The surface this binder covers is mostly helical, with a basic patch, an acidic stretch, and a tyrosine beside a short charged loop. It belongs to phosphoribosyl-ATP pyrophosphatase from Hyphomicrobiales.

Target sequence: MSAFTLQDLAAIISQRSGSSAEKSYTKSLLEGGKHRVAKKFGEEAFELALATVDGTNADVKAEAADVLYHMLVLLQARGIPVADVLNELETRTQQSGHQEKASRAPGG

Starting nanobody: QVQLQESGGGLEQAGDSLRLSCAASGLIFSTADMGWFRQAPGKEREFVAYIDSDGDFIYYTNSVKGRFTISRDNAKNTVYLQMNSLKPEDTAVYYCARFHPGGDVDSEETYSYWGQGTQVTVSS

The predicted pose of the binder on its target:
């Protein structure tokens, strides 16, 4: 059973950046420029924060999904691969997680 | 808890106009993208219109372009559907819903918090 990953989502968003903006939410967002993309991300982040304090688990899941989606669109808008972000995190955690507990490997 | 309630449906004749309202509560409406769908008897629910949180991006299904107008009033937490030049094929239950990214704006599976709907009937 394969798991859906952030890299899978990034690939979907990249594919959508080439589609028609008429009904493509992602394409319309990217055509609106960095300021629209950043604004949408900030709005979803605020909604997630509120859901964390006052919402249901279903609300938190929905808003977290929205935040992840918009973060990856933001990375697309700046031409930053999600892998570069993950490599940054891997570097920061390498000495505690990778070297001490090398039993967990990324799945392919 | 999020609630969406449609109103304004009724019986109209072809060529008439009708304005639907969708009142929202339990969410930050000013940041929510919204859509209208409709379901005719015996048919699948189909997309009608989408509006983003600022009203800057709007999309309509082809069969309603030029006749229907989606709008919003964020101060009243309400999205509207102005339906002009009504046709018998516009007969349906109309639903509003909140959009979440993951598909195209016309993809039903990307919407949540569906209202109960309001009936629009257009006779010839």
């Amino acid at each position: 059973m394969s798991a859906f990953t952030l890299q899978d989502l990034a690939a979907i968003i990249s594919q959508r950046s080439g589609s028609s903006a008429e009904k493509s939410y992602t394409k319309s967002l990217l055509e609106g420029g960095k300021h629209r993309v950043a604004k949408k991300f900030g709005e979803e982040a605020f909604e997630l924060a509120l859901a964390t304090v006052d919402g249901t688990n279903a609300d938190v899941k929905a808003e977290a999904a929205d935040v992840l989606y918009h973060m990856l669109v933001l990375l697309q808008a700046r031409g930053i691969p999600v892998a570069d972000v993950l490599n940054e995190l891997e570097t920061r955690t390498q000495q505690s997680g990778h070297q001490e507990k090398a039993s967990r490997a990324p799945g392919g | 808890q999020v609630q969406l309630q449609e109103s304004g449906g009724g019986l109209e004749q072809a060529g008439d106009s009708l304005r639907l309202s969708c009142a929202a509560s339990g969410l930050i409406f000013s940041t929510a993208d919204m859509g209208w769908f409709r379901q005719a008897p015996g048919k699948e629910r189909e997309f009608v219109a989408y509006i983003d949180s600022d009203g800057d991006f709007i999309y309509y299904t082809n069969s309603v372009k030029g006749r229907f107008t989606i709008s919003r009033d964020n101060a009243k937490n309400t999205v509207y559907l102005q339906m002009n030049s009504l046709k018998p094929e516009d007969t349906a239950v109309y639903y509003c819903a909140r959009f979440h990214p993951g598909g195209d704006v016309d993809s039903e599976e990307t919407y949540s918090y569906w209202g109960q709907g309001t009936q629009v009937t257009v006779s010839s």

Residues are numbered sequentially along each chain, not by an antibody scheme. Every structure and outcome here is computed from a predicted interface rather than measured. Each mutant is built on the best design so far, the baseline. Edited residues belong to the binder, and the partners they touch belong to the target.

## Positions 31 and 57

Thr31 in CDR1 hydrogen-bonds to target Glu47, and Phe57 in CDR2 rests on Glu22 and Ser28. Would you expect lysine in place of Thr31 and glutamine in place of Phe57 to help engagement?

No, they should hinder it. Lys31 forms salt bridges with target Glu44, Glu63 and Asp66, and Gln57 hydrogen-bonds to Ser28. But binder Ile28 leaves target Phe46, and binder Asp106 loses its bridge to Lys23. New charge pairs apparently need not repay disruption elsewhere.

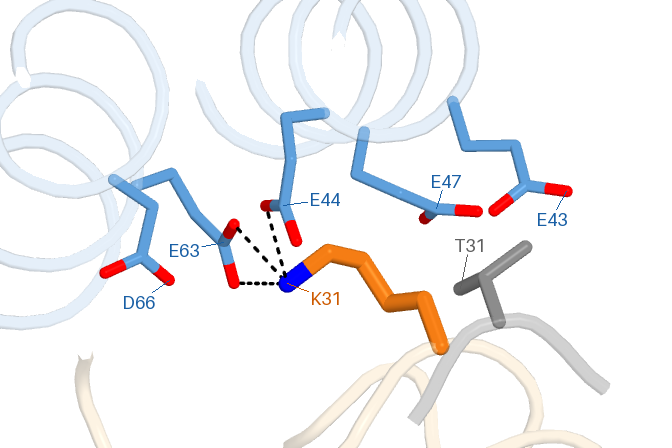
Lysine (orange) in place of Thr31 (gray), with target residues including Glu44, Glu63 and Asp66 in blue. Throughout, dashed lines are the polar contacts of just the one model drawn; the text follows the consensus of the predictions, so the two can differ.

## Positions 101 and 104

In CDR3, Pro101 nestles among target Tyr25, Asp66, Tyr69 and His70, while Asp104 leans on Lys23. With arginine in place of Pro101 and threonine in place of Asp104, is binding kept, gained or lost?

The prediction is a loss. Both new residues only graze the target, suggesting that the compact proline's fit is hard to replace.

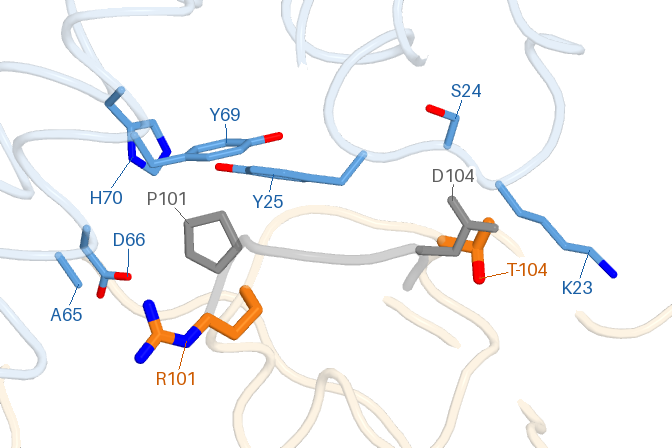
Arginine in place of Pro101 and threonine in place of Asp104, with target Lys23, Tyr25 and Asp66.

## Positions 52 and 103

Asp52 in CDR2 pairs with target Arg36, and Gly103 brushes Arg16 and Tyr25. Could threonine in place of Asp52 and serine in place of Gly103 boost binding?

No, predicted binding stays about level, and the baseline stands. Ser103 remains peripheral, and Thr52 gives up the salt bridge, which therefore seems dispensable.

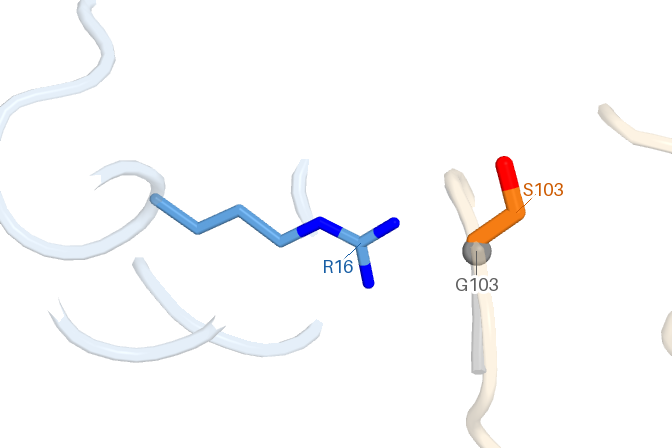
Serine in place of Gly103, with target Arg16.

## Positions 53 and 98

Ser53 hydrogen-bonds to target Lys40, and Arg98 in CDR3 bridges Glu47 and Glu63. Should aspartate in place of Ser53 and leucine in place of Arg98 help?

No, modelled engagement seems unaffected, and neither is kept. Asp53 pairs with target Arg36, Lys39 and Lys40, though close to acidic Glu43, while Leu98 makes no lasting contact. Gain and loss may cancel.

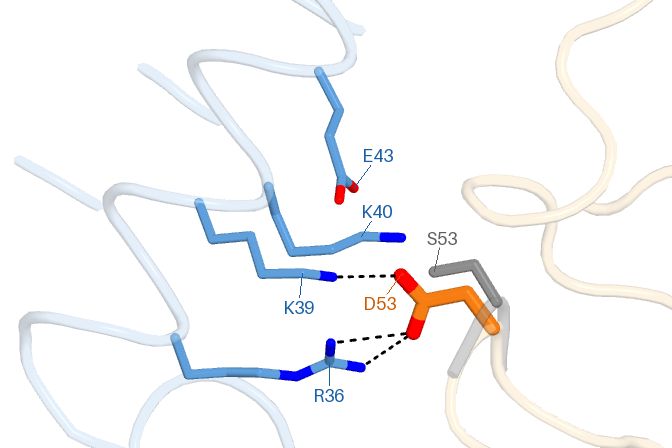
Aspartate in place of Ser53, with target Arg36, Lys39, Lys40 and Glu43.

## Positions 101 and 104 again

Recall Pro101 between the target's tyrosines and Asp104 against its Lys23. What becomes of binding with lysine in place of Pro101 and glycine in place of Asp104?

It is predicted to fall sharply. The binder cannot be placed reliably, so no contacts explain the result. Trading away a rigid proline while adding a flexible glycine may loosen CDR3.

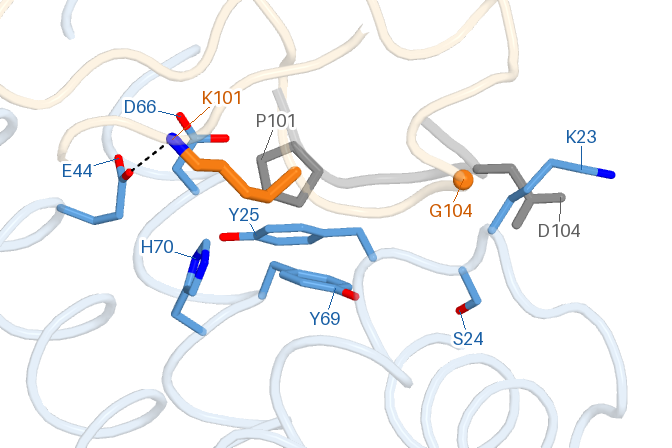
Lysine in place of Pro101 and glycine in place of Asp104, with target Lys23, Tyr25 and Tyr69.

## Positions 102 and 104

The backbone of Gly102 hydrogen-bonds to target Arg16, and Asp104 meets Lys23. Could glutamate in place of Gly102 and phenylalanine in place of Asp104 strengthen binding?

No, computed binding weakens. Phe104 spreads over target Arg16, Ala21, Lys23 and Ser24, but the backbone bond disappears, as does binder Asp106's salt bridge. The added packing may not make up for them.

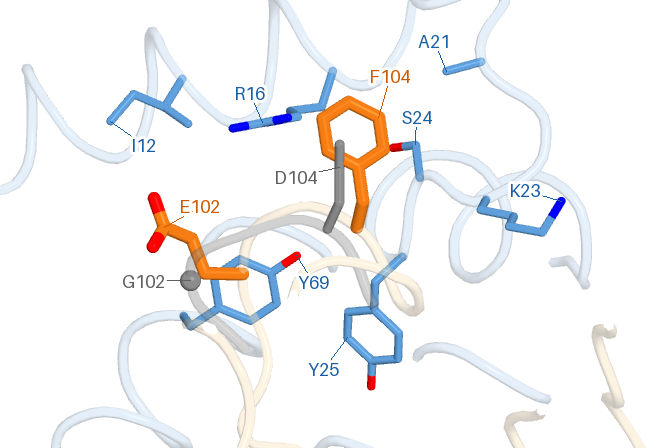
Glutamate in place of Gly102 and phenylalanine in place of Asp104, with target Arg16, Lys23 and Tyr69.

## Positions 57 and 100

Phe57 lies against target Glu22 and Ser28, and His100 hydrogen-bonds to Asp66. Would you expect tyrosine in place of Phe57 and arginine in place of His100 to help?

Yes, they should, and this mutant becomes the baseline. Tyr57 rests on target Arg36, and Arg100 bridges Glu63 and Asp66, although binder Tyr113 releases target Asp59. A long, positive side chain plausibly suits this acidic stretch, but either edit could be responsible.

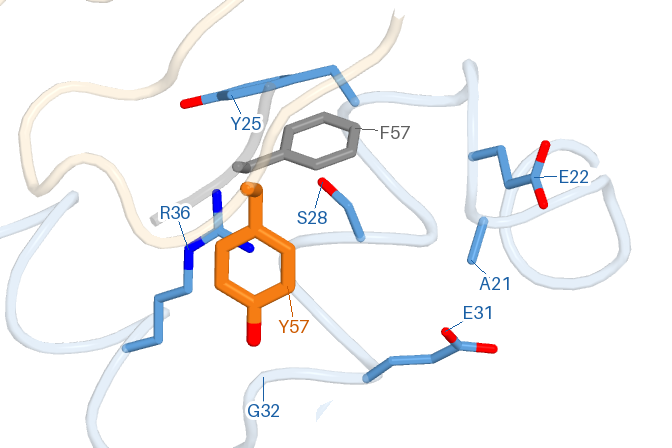
Tyrosine in place of Phe57, with target Glu22, Ser28 and Arg36.

## Positions 50 and 99

Tyr50 in CDR2 skims target Tyr25 and Arg36, while Phe99 presses on Tyr25. With glutamate in place of Tyr50 and arginine in place of Phe99, does binding hold, rise or fall?

It is expected to fall. Arg99 still reaches target Tyr25, but Glu50 finds no steady partner, and binder Asp52 loses its salt bridge. The target's tyrosine may prefer aromatic neighbors to charged ones.

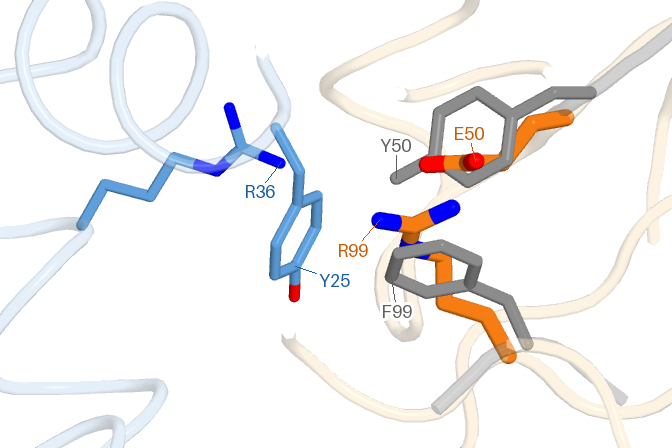
Glutamate in place of Tyr50 and arginine in place of Phe99, with target Tyr25 and Arg36.

## Positions 32 and 56

Neither Ala32 in CDR1 nor Asp56 in CDR2 has a steady target partner. Could serine in place of each boost binding?

No, predicted binding drops. Ser32 just reaches target Glu47, Ser56 stays clear, and binder Tyr57 gains contact with Ser28. These contacts do not explain the decline.

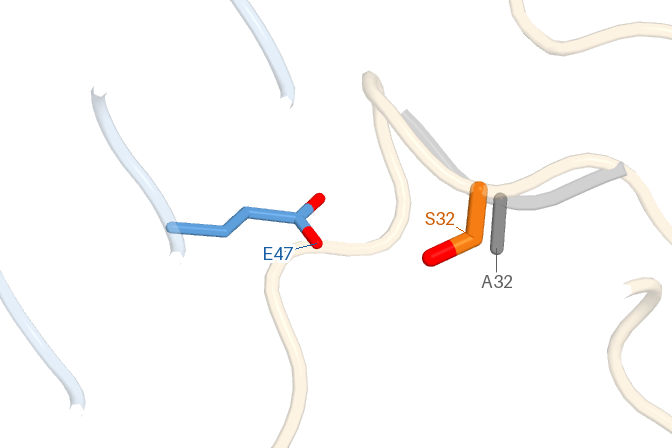
Serine in place of Ala32, with target Glu47.

## Positions 101 and 103

Pro101 sits among target Tyr25, Asp66, Tyr69 and His70, whereas Gly103 hardly meets the surface. Would phenylalanine in place of Pro101 and tryptophan in place of Gly103 aid engagement?

No, it is modelled as about the same, so the baseline stays. Trp103 covers target Leu9, Ile12, Ile13, Arg16 and Tyr69 and makes a backbone bond with Tyr25. Phe101 retains only Tyr69, and binder Gly102 loses its bond to Arg16. The tryptophan may offset those losses.

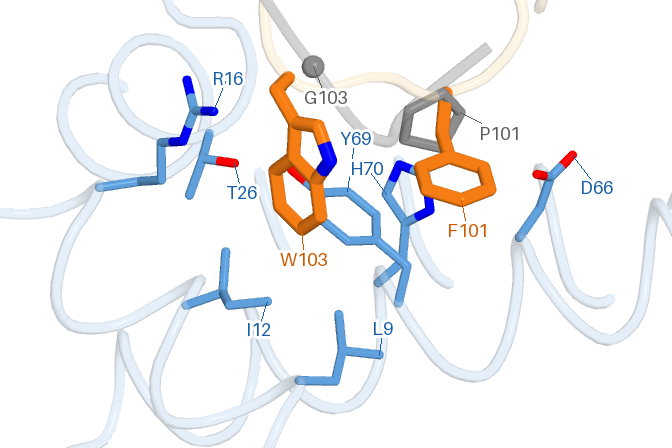
Phenylalanine in place of Pro101 and tryptophan in place of Gly103, with target Leu9, Ile12, Arg16 and Tyr69.

## Positions 107 and 109

Ser107 and Glu109 in CDR3 make no consistent target contact. With glutamate in place of Ser107 and arginine in place of Glu109, is binding kept, gained or lost?

A gain is predicted, and both edits join the baseline. Neither new residue settles on the target, so contacts offer no explanation. An effect on loop shape is possible.

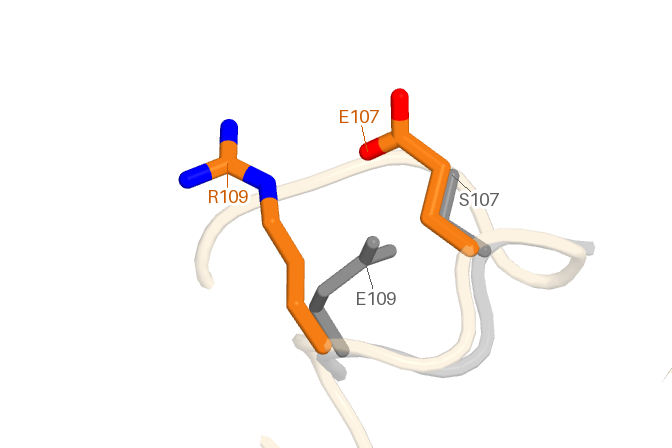
Glutamate in place of Ser107 and arginine in place of Glu109, with no target residue near enough to show.

## Positions 100 and 104

Arg100 bridges target Glu63 and Asp66, and Asp104 rests on Lys23. Could histidine in place of Arg100 and glycine in place of Asp104 improve binding?

No, it is expected to weaken. His100 hydrogen-bonds to target Asp66 and binder Tyr113 regains Asp59, but the arginine's bridges vanish and Gly104 scarcely reaches Lys23. Either loss could matter.

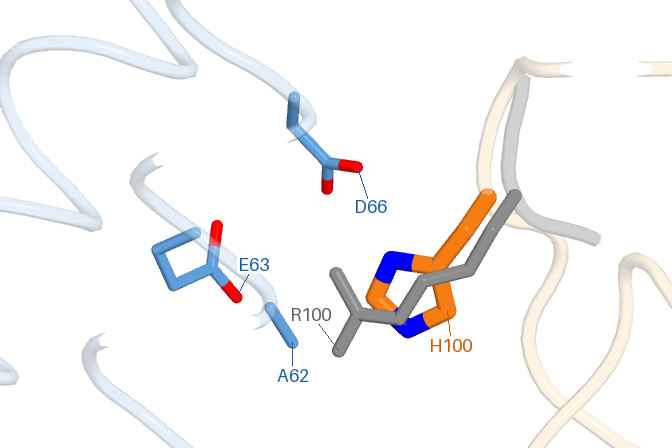
Histidine in place of Arg100, with target Ala62, Glu63 and Asp66.

## Positions 59 and 104

Tyr59 in CDR2 lies on target Glu22 and Lys23, sharing that lysine with binder Asp104. Would you expect tryptophan in place of Tyr59 and lysine in place of Asp104 to help?

No, they should hinder engagement. Trp59 trades target Glu22 for Ser28, Lys104 lies against Lys23, and binder Asp106 loses its salt bridge. A positive neighbor may disturb that pairing.

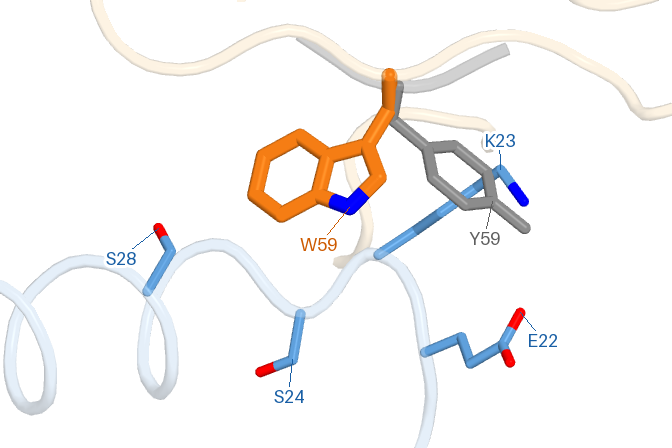
Tryptophan in place of Tyr59, with target Glu22, Lys23 and Ser28.

## Positions 31 and 50

Thr31 touches target Glu43 and hydrogen-bonds to Glu47, while Tyr50 only grazes Tyr25. With serine in place of Thr31 and phenylalanine in place of Tyr50, does binding hold, rise or fall?

It is predicted to rise, and both edits are carried forward. Ser31 keeps the old contacts and adds a backbone bond to target Lys40. Phe50 and binder Asp33 now settle against target Tyr25, and binder Tyr57 shifts from Arg36 to Glu22. Binder Ser53 releases Lys40 and Pro101 leaves His70, yet trimming a methyl and a hydroxyl may allow a closer fit overall.

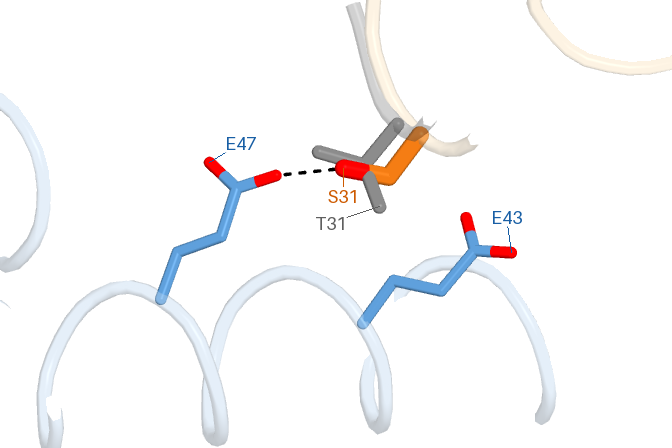
Serine in place of Thr31, with target Glu43 and Glu47.

## Positions 57 and 106

Tyr57 hydrogen-bonds to the backbone of target Glu22 and touches Ser28, while Asp106 pairs with Lys23. Could arginine in place of Tyr57 and tyrosine in place of Asp106 boost binding?

No, computed binding drops steeply. Arg57 lands beside target Arg36, Tyr106 touches Lys23 without a salt bridge, and packing around target Tyr25 thins. Charge repulsion probably compounds the lost pairing.

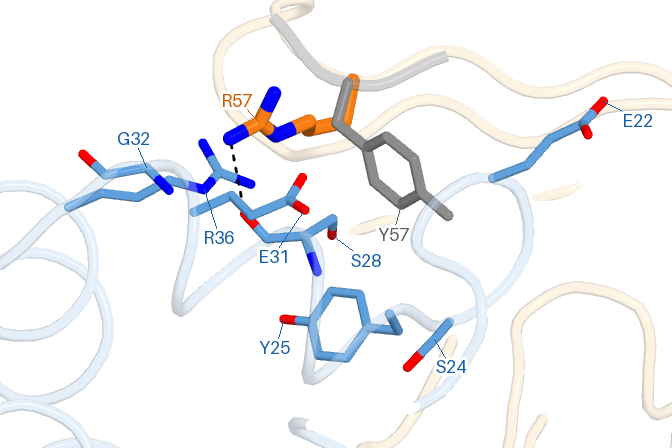
Arginine in place of Tyr57, with target Glu22, Ser28 and Arg36.

## Positions 100 and 109

Arg100 pairs with target Glu63 and Asp66, while Arg109 has no steady partner. Would histidine in place of Arg100 and glutamate in place of Arg109 help engagement?

No, restoring these starting residues is predicted to hinder it. His100 hydrogen-bonds to target Asp66, and Glu109 stays clear. Binder Arg98 gains Glu44 and Tyr113 regains Asp59, but these may not replace the lost bridges.

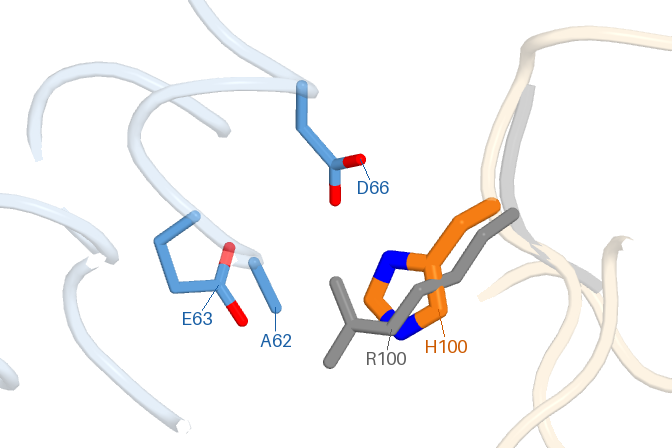
Histidine in place of Arg100, beside target Glu63 and Asp66.

## What the predictions favor

The best design, predicted to be far better than the start, carries Ser31, Phe50, Tyr57, Arg100, Glu107 and Arg109.

Its sequence: QVQLQESGGGLEQAGDSLRLSCAASGLIFSSADMGWFRQAPGKEREFVAFIDSDGDYIYYTNSVKGRFTISRDNAKNTVYLQMNSLKPEDTAVYYCARFRPGGDVDEERTYSYWGQGTQVTVSS

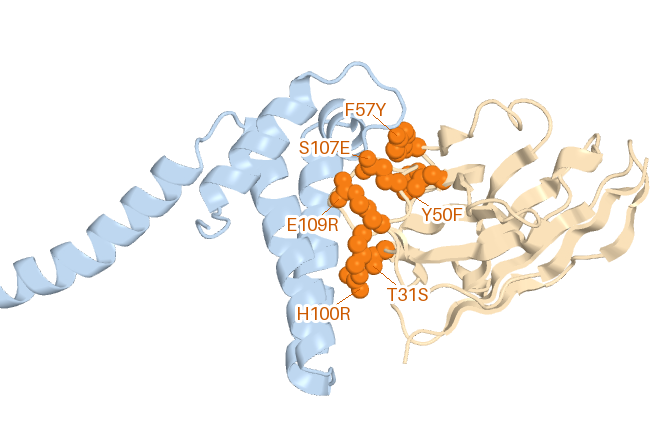
The final complex, with the target pale blue, the binder pale orange and changed side chains as orange spheres.

What, then, does this target want? Since the edits come in pairs, single-position preferences remain inferences. The predictions favor matched charges: binder Arg98 and Arg100 against target Glu47, Glu63 and Asp66, and binder aspartates at 33, 54 and 106 against target Lys40, Lys39 and Lys23. Around target Tyr25 they favor nonpolar packing from binder Phe50, Phe99, Pro101 and Val105. Small, polar Ser31, tyrosines at 57 and 59, and the backbone bonds of Gly102 and Val105 round out the binder's fit, while Glu107 and Arg109 are favored together without steady contact.

The predictions argue against positive charge at binder positions 31, 57 and 101, and against charging the aromatic pair at 50 and 99. They also favor leaving binder Asp104 and Asp106 on target Lys23, since every mutant that replaces either fares worse.